Swapping residues in a nanobody against a MerR-type protein

The binder covers a mostly helical surface of an HTH merR-type domain-containing protein from Alphaproteobacteria, where hydrophobic side chains lie among arginines and other polar groups. All structures and binding effects here come from prediction, with none measured at the bench.

Target: MGNSLHLAEDDETLKDAGRDNPTHKGRTRAKDADLQVYGIQDVAQELGLTLRTLRFYEKEGLIAPQRVGSTRAYSRREIGRIQLILRGKRLGFSIKEIKEFLDLYDADPEHKEQMERLIARIRERLVDLKTQRSALDLTIDELTTIEVEAMAKLQR

Starting nanobody: EVQLLESGGGLVQAGDSLRLSCAASGRTLEIWAIGWFRQAPGKEREFVAAIIWSNGRTYYADSVKGRFTISRDNAKNTVYLQMNSLKPEDTAIYYCAADTLPFLVPSRPPSGYAYWGQGTQVTVSS

Co-folded model of the target and the binder:
Amino acid sequence: MGNSLHLAEDDETLKDAGRDNPTHKGRTRAKDADLQVYGIQDVAQELGLTLRTLRFYEKEGLIAPQRVGSTRAYSRREIGRIQLILRGKRLGFSIKEIKEFLDLYDADPEHKEQMERLIARIRERLVDLKTQRSALDLTIDELTTIEVEAMAKLQR
Amino acid sequence: EVQLLESGGGLVQAGDSLRLSCAASGRTLEIWAIGWFRQAPGKEREFVAAIIWSNGRTYYADSVKGRFTISRDNAKNTVYLQMNSLKPEDTAIYYCAADTLPFLVPSRPPSGYAYWGQGTQVTVSS
Repeated sequence: MGNSLHLAEDDETLKDAGRDNPTHKGRTRAKDADLQVYGIQDVAQELGLTLRTLRFYEKEGLIAPQRVGSTRAYSRREIGRIQLILRGKRLGFSIKEIKEFLDLYDADPEHKEQMERLIARIRERLVDLKTQRSALDLTIDELTTIEVEAMAKLQR
Repeated sequence: EVQLLESGGGLVQAGDSLRLSCAASGRTLEIWAIGWFRQAPGKEREFVAAIIWSNGRTYYADSVKGRFTISRDNAKNTVYLQMNSLKPEDTAIYYCAADTLPFLVPSRPPSGYAYWGQGTQVTVSS
């Protein structure tokens, strides 16, 4: 039962085949080998989002779930896009910057220029955060000093 | 909460092949990537391979490139590690792990993985 060679098919073979979309170039449906889909309620619950937030991401063009009748259907790939959006928001990136990250998620792995731009964005954010941390440290030090002074005055 | 269960380990001879499975359950939509790690006696856990679940991109340690192949079956929430041309140096406990922090590449250090399986022993005799 261990036909390992059949199961050892790698990403390179699938990408190289072209057969997953031989007759409909440019159509994304033929490239979606993952047929597992999720409803909007399951996605919201599992990822800790509101339905309003998911609709907002769709309206902004960040995600494009398929429609099955009147129901939105989310593939694993769309869920990956949502996961990246949520992390970008948590790290303080703008919607515009998050779109750049999503473009890299969609891009060919050979796009080194786009990766370099991502690294630059991350470095900029790190500088901002380190500056904020330093300012907070100084504020904490000042309040600590004031506390000591106030307590000393109670001694009097 | 995510649970991971490895299977498929065993005793084989050098040059043989073996396929490991990692079945995920629970809150699997939290998973960004599944990684395989291994730990030989007296050594630190080391990265072997990883796959980003959403887009299927794969990543390998240099020591296993060309011999090991990681793949996924999203319908079964399962990731496979096909190990070919096994060497005695591949002897270790193999762990699957889940990275829940979305990024363009999966984490390489074990500290980047939030959930771990209990491991499966692979022994390669010369």

Numbering runs sequentially along each chain, and residues are the binder's unless marked as the target's. Initially, L29 and W32 in CDR1 lie against the target's helices, W53 and S54 in CDR2 meet target R76, and CDR3 presents the nonpolar P102, F103 and L104. Each step starts from the best design so far, the reference, and is judged against it.

Step 1 swaps R to E at position 27, I to L at 31 and P to S at 102, and is predicted to be very harmful. R27 hydrogen-bonds to the backbone of target E46, and P102 rests on target Q83, L84 and R87. The variant cannot be placed reliably, so charge repulsion and lost packing are only guesses.

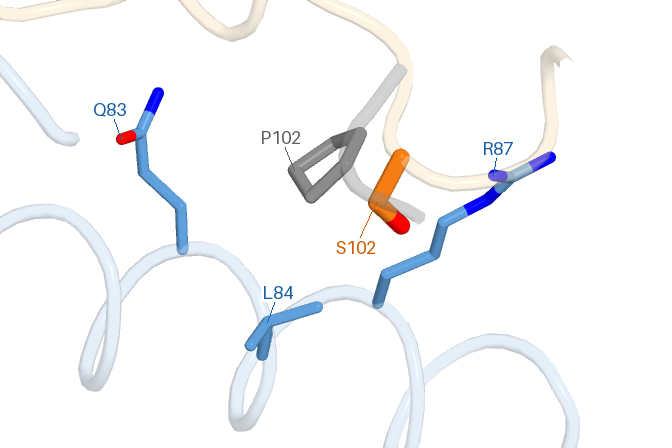
P to S at 102, overlaid on the reference pose, with the old side chain gray, the new orange and target Q83, L84 and R87 blue. Here and below, any dashes link polar atoms that lie close in one sampled model; a bond that most other predictions lack is treated as absent in the text.

In step 2, L to P at position 29 and F to D at 103 are predicted to be strongly harmful. No dependable pose emerges. Proline cannot donate a backbone hydrogen bond, and aspartate seems ill suited to replace F103 against target L118.

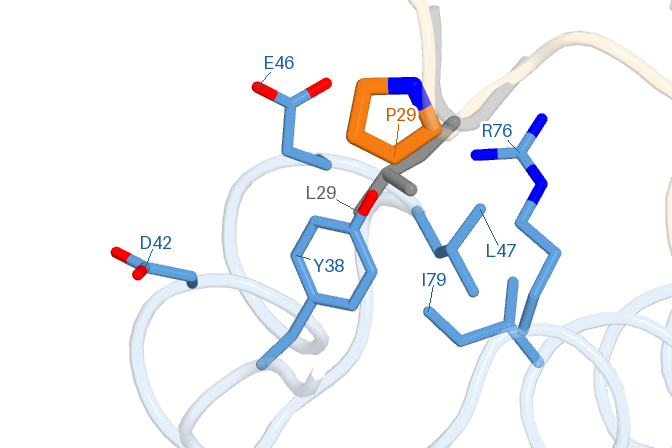
L to P at 29, overlaid near target Y38, E46 and I79.

Step 3, L to G at position 101 with P to L at 102, is predicted to be harmful. The pose is uncertain, but adding glycine and removing proline may loosen CDR3 beside target R87.

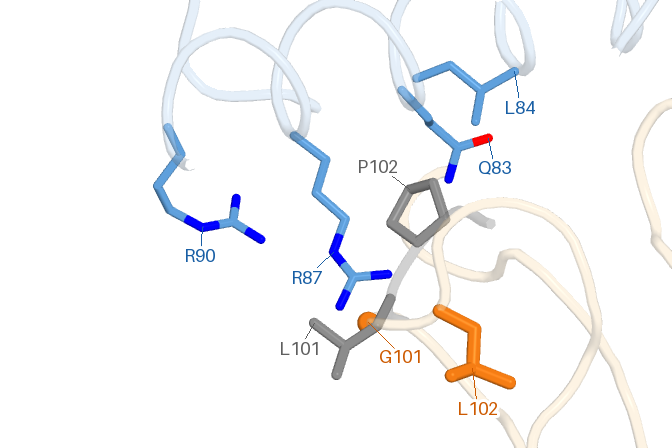
P to L at 102 and L to G at 101, overlaid near target L84 and R87.

Step 4 combines E to L at position 30, S to Y at 54 and F to R at 103. The set is predicted to be harmless but no better, so the reference stays. In a shifted pose, Y54 spreads across target R76, R77, G80 and Y105, while R103 trades packing on target L118 for a backbone hydrogen bond to target Y105. Gains and losses may cancel.

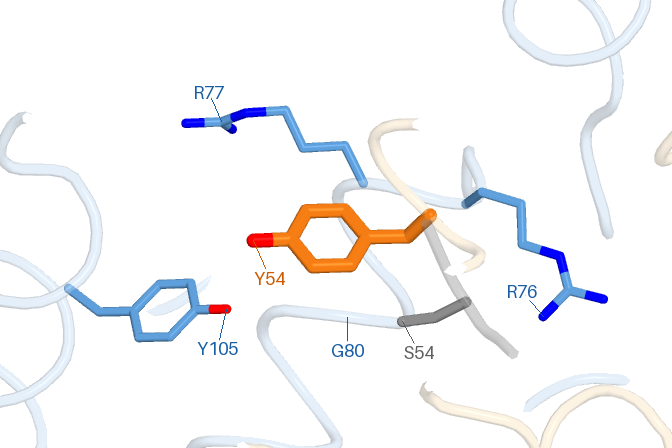
S to Y at 54, with target R76, R77, G80 and Y105.

For step 5, L to R at position 29, W to L at 32 and P to Q at 102 are predicted to be severely harmful. There is no trustworthy pose, though leucine probably cannot cover target G80, Q83, L84 and Y105 as W32's broad ring does.

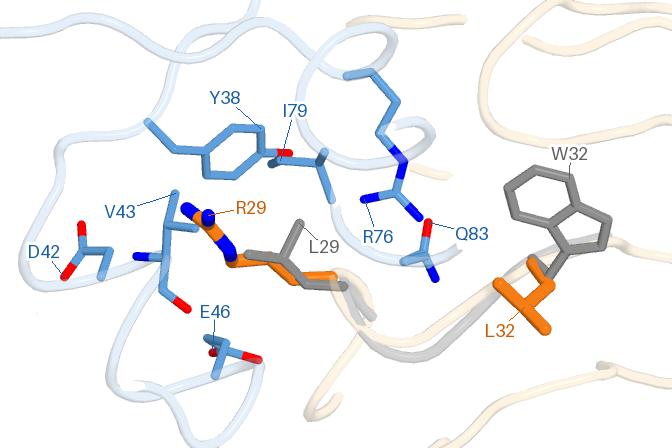
L to R at 29 and W to L at 32, overlaid near target Y38, E46 and Q83.

Step 6 swaps T to I at position 28, L to F at 29 and G to T at 56, and is predicted to be neutral, leaving the reference unchanged. F29 keeps leucine's contacts with target Y38, E46 and I79, suggesting room for a larger hydrophobe. The pose shifts, and positions 27 and 28 lose hydrogen bonds without evident net cost.

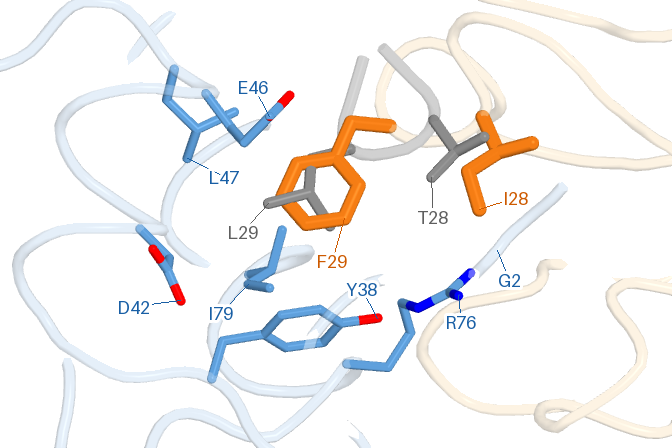
L to F at 29 and T to I at 28, with target Y38, E46, R76 and I79.

In step 7, R to H at position 57 and L to V at 104 are predicted to be helpful, and both enter the reference. Position 57 exchanges a hydrogen bond to target A107 for packing against target P109. V104 stays on target L104 and Y105, leaving target M115 and L118 for target F101. As the binder resettles, N55 gains hydrogen bonds and Y59 reaches target P109, while R27 lets go. Either swap could be responsible.

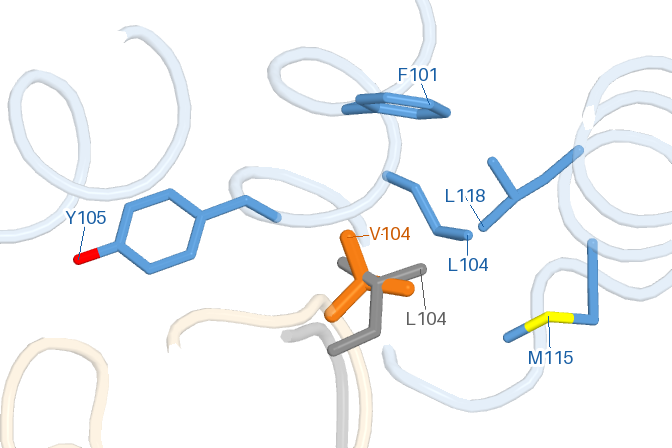
L to V at 104, with target F101, L104 and Y105.

Step 8, L to H at position 101, F to I at 103 and V to A at 104, is predicted to be very harmful. In the reference, L101 lies on target R87 and F103 spans target L118 and I122. Smaller side chains may underfill this hydrophobic patch, though the variant's placement is unreliable.

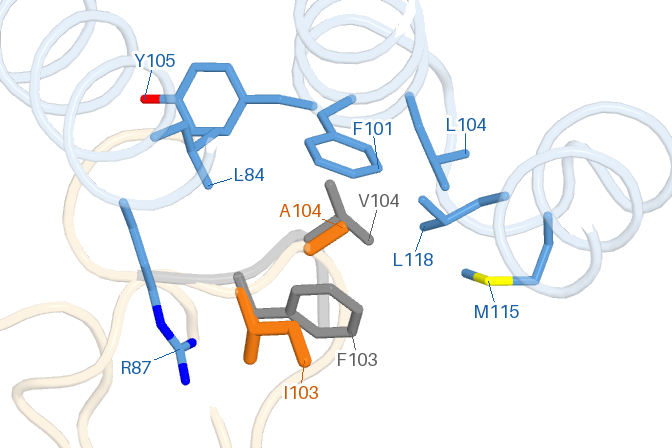
V to A at 104 and F to I at 103, overlaid near target F101, Y105 and L118.

Step 9 pairs F to R at position 103 with V to L at 104 and is predicted to be harmful. R103 again makes a backbone hydrogen bond to target Y105 but abandons target L118 and I122. L104 still meets target F101 and Y105, yet the pose moves and the recent gains at N55 and Y59 vanish.

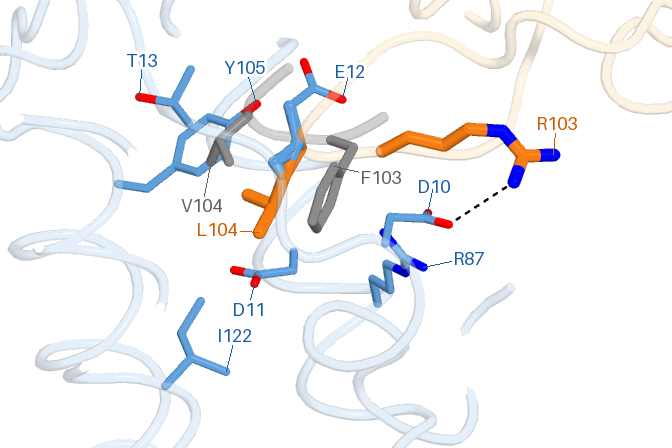
V to L at 104 and F to R at 103, with target R87, Y105 and I122.

In step 10, L to N at position 29 and F to Y at 103 are predicted to be highly harmful. Both add polarity where the reference uses nonpolar packing, a plausible cause that the unresolved pose cannot confirm.

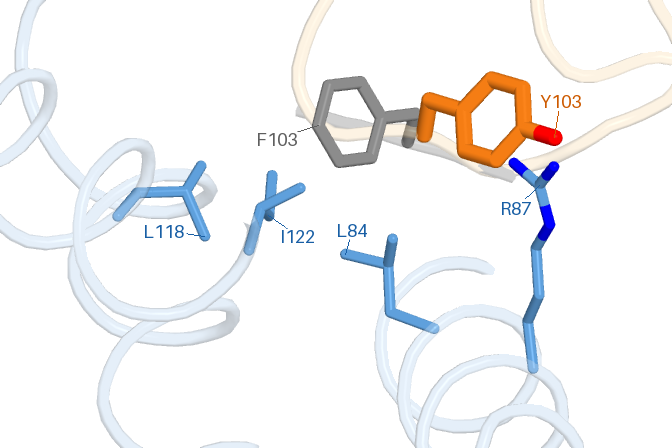
F to Y at 103, overlaid near target L118 and I122.

Step 11 swaps L to I at position 29, S to W at 54 and Y to T at 59. This is predicted to be very helpful and becomes the reference. Serine touches target R76 and hydrogen-bonds to target Y105, whereas tryptophan covers target R76, I79, G80 and Q83 and bonds backbone to backbone with target R77. Glycine leaves space on a helix that a flat ring can plausibly fill. However, I29 also moves to target L47 and T59 releases target P109, so W54 cannot take sole credit.

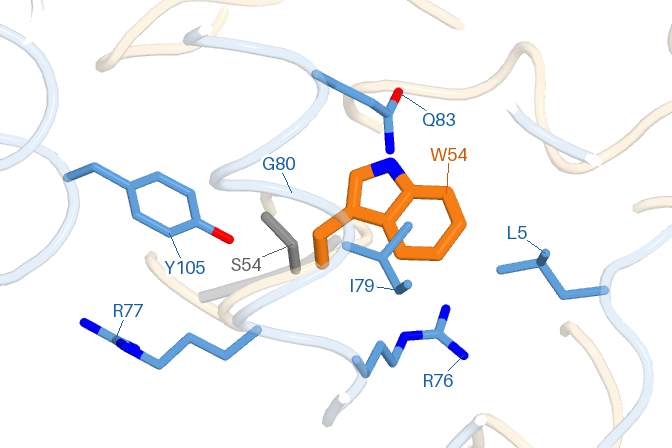
S to W at 54, with target R76, I79, G80 and Q83.

Step 12 returns W to S at position 54, H to R at 57 and V to L at 104, which is predicted to be strongly harmful. R57 and L104 still touch the target, but position 54 shrinks to its old footprint, and W53 and N55 lose contacts. Apparently I29 and T59 alone cannot sustain the gains.

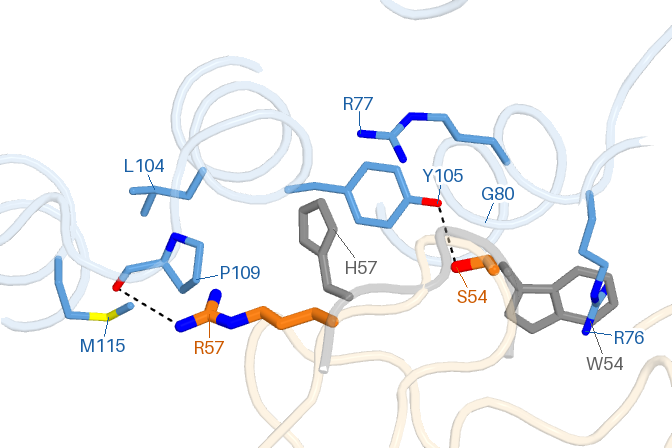
W to S at 54 and H to R at 57, with target R76, Y105 and P109.

With N to G at position 55 and F to Y at 103, step 13 is predicted to be very harmful. No clear pose results. Glycine removes a side chain lying against target R77 and Y105, and tyrosine's hydroxyl may suit target L118 and I122 poorly.

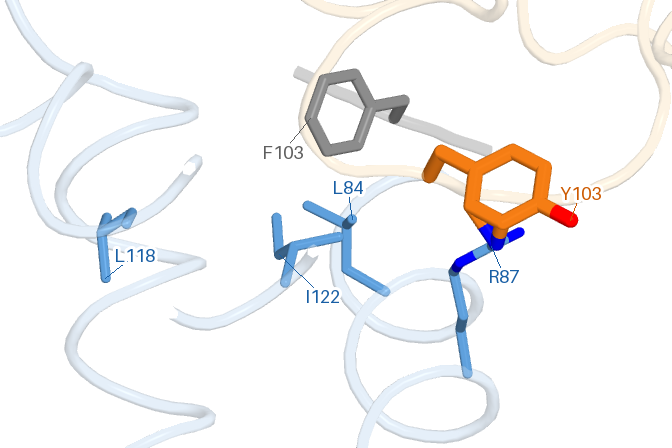
F to Y at 103, with target L84, L118 and I122.

Step 14 makes I to L at position 29, W to F at 32 and W to Y at 54, together predicted to be severely harmful. The placement is doubtful. Since leucine serves at 29 in earlier references, suspicion falls on the smaller rings around target G80.

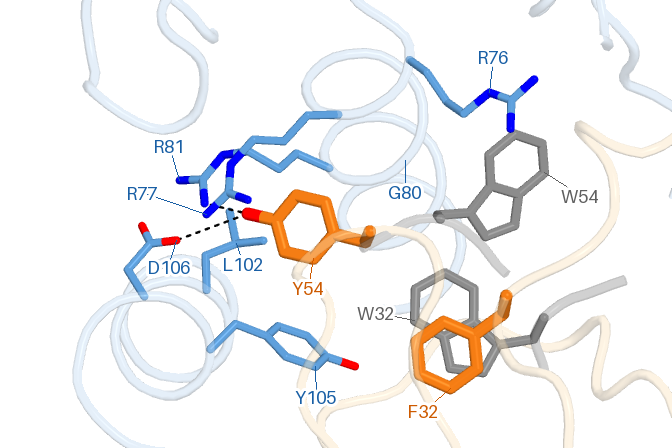
W to Y at 54 and W to F at 32, with target R76, G80 and Y105.

In step 15, R to H at position 27, W to D at 53 and W to H at 54 are predicted to be highly harmful. D53 forms a salt bridge with target R76 and H54 hydrogen-bonds to target Q83, but packing thins at 29, 54, 55 and 103. The polar bonds seem poor compensation for large aromatic surfaces.

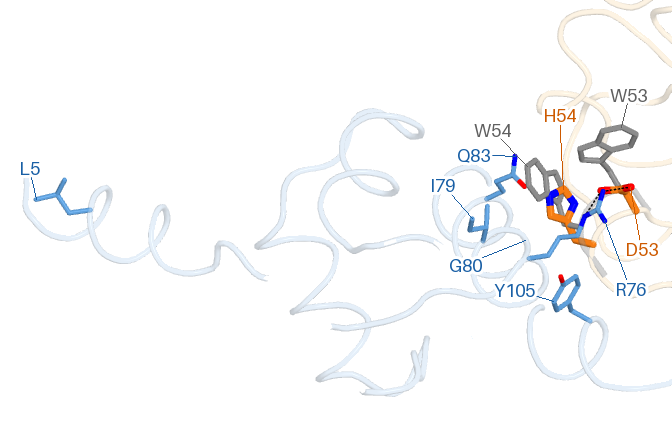
W to H at 54 and W to D at 53, with target R76, G80 and Q83.

Step 16, G to S at position 26, R to F at 27 and P to R at 102, is predicted to be very harmful. Only P102 has steady target contacts beforehand. Arginine there could be repelled by target R87, although no reliable pose shows this.

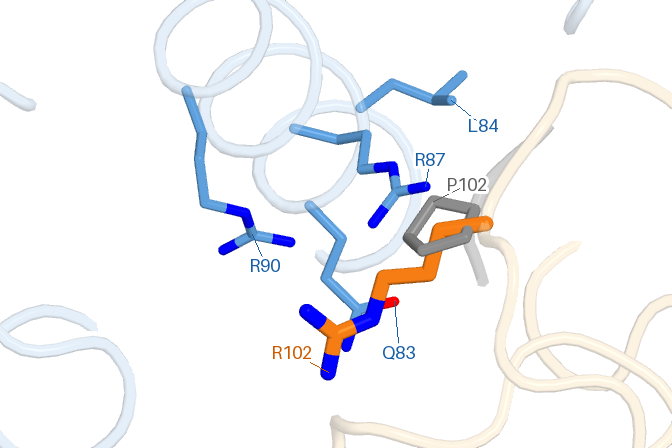
P to R at 102, with target Q83, L84, R87 and R90.

Step 17 brings W to E at position 53, P to Q at 102 and F to V at 103, and is predicted to be strongly harmful. Each swap removes a ring that lies against the target, which may be why no convincing pose is found.

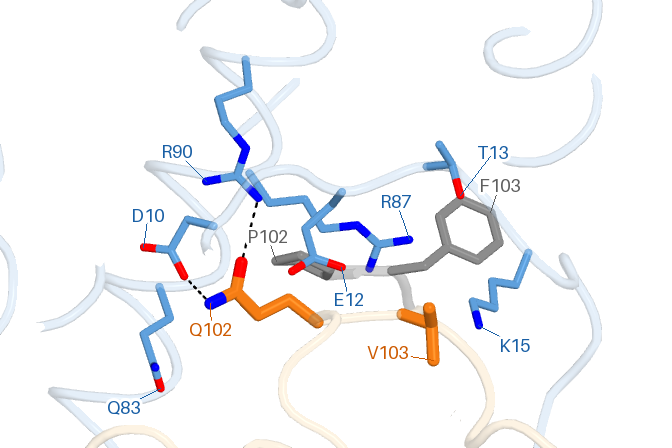
P to Q at 102 and F to V at 103, with target Q83, R87 and R90.

In step 18, R to Q at position 27, F to Y at 103 and V to A at 105 are predicted to be very harmful. The pose is again uncertain. Tyrosine is a recurring suspect, but alanine may also forfeit V105's contact with target P109.

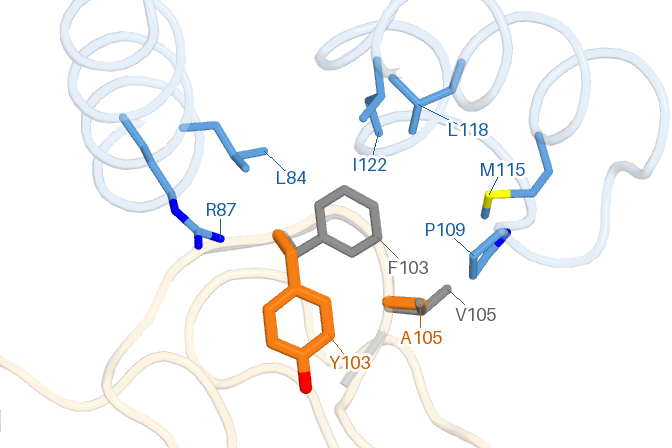
F to Y at 103 and V to A at 105, overlaid near target P109, L118 and I122.

The best design is that of step 11, carrying I29, W54, H57, T59 and V104. It is predicted to bind far better than the start, with moderate confidence in the modelled interface.

Final nanobody: EVQLLESGGGLVQAGDSLRLSCAASGRTIEIWAIGWFRQAPGKEREFVAAIIWWNGHTTYADSVKGRFTISRDNAKNTVYLQMNSLKPEDTAIYYCAADTLPFVVPSRPPSGYAYWGQGTQVTVSS

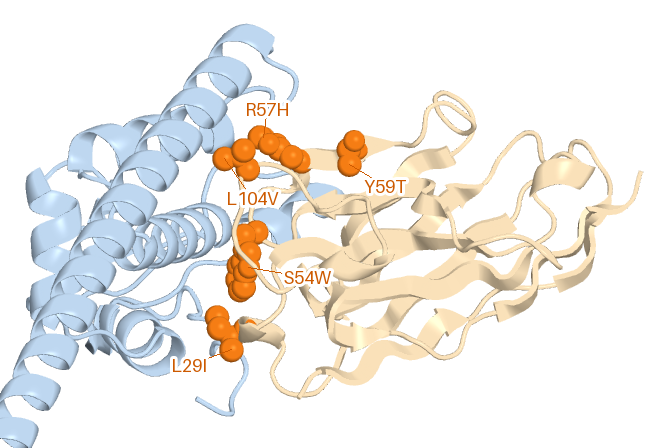
The final complex, with the target pale blue, the binder pale orange and changed side chains as orange spheres.

Because swaps always come in groups, single-position preferences are inferences. The predictions favor large aromatics, W32, W53 and W54, along the target helix from R76 to L84, with N55 bonding to the backbone of target Y105 and H57 against target P109. In CDR3 they favor proline at 102 beside target R87, phenylalanine at 103 on target L118 and I122, and a compact valine at 104. Position 29 accepts several hydrophobic side chains. They argue against replacing P102, shrinking the tryptophans or trading their packing for polar bonds, and against polar residues at 103, which at best break even alongside other swaps.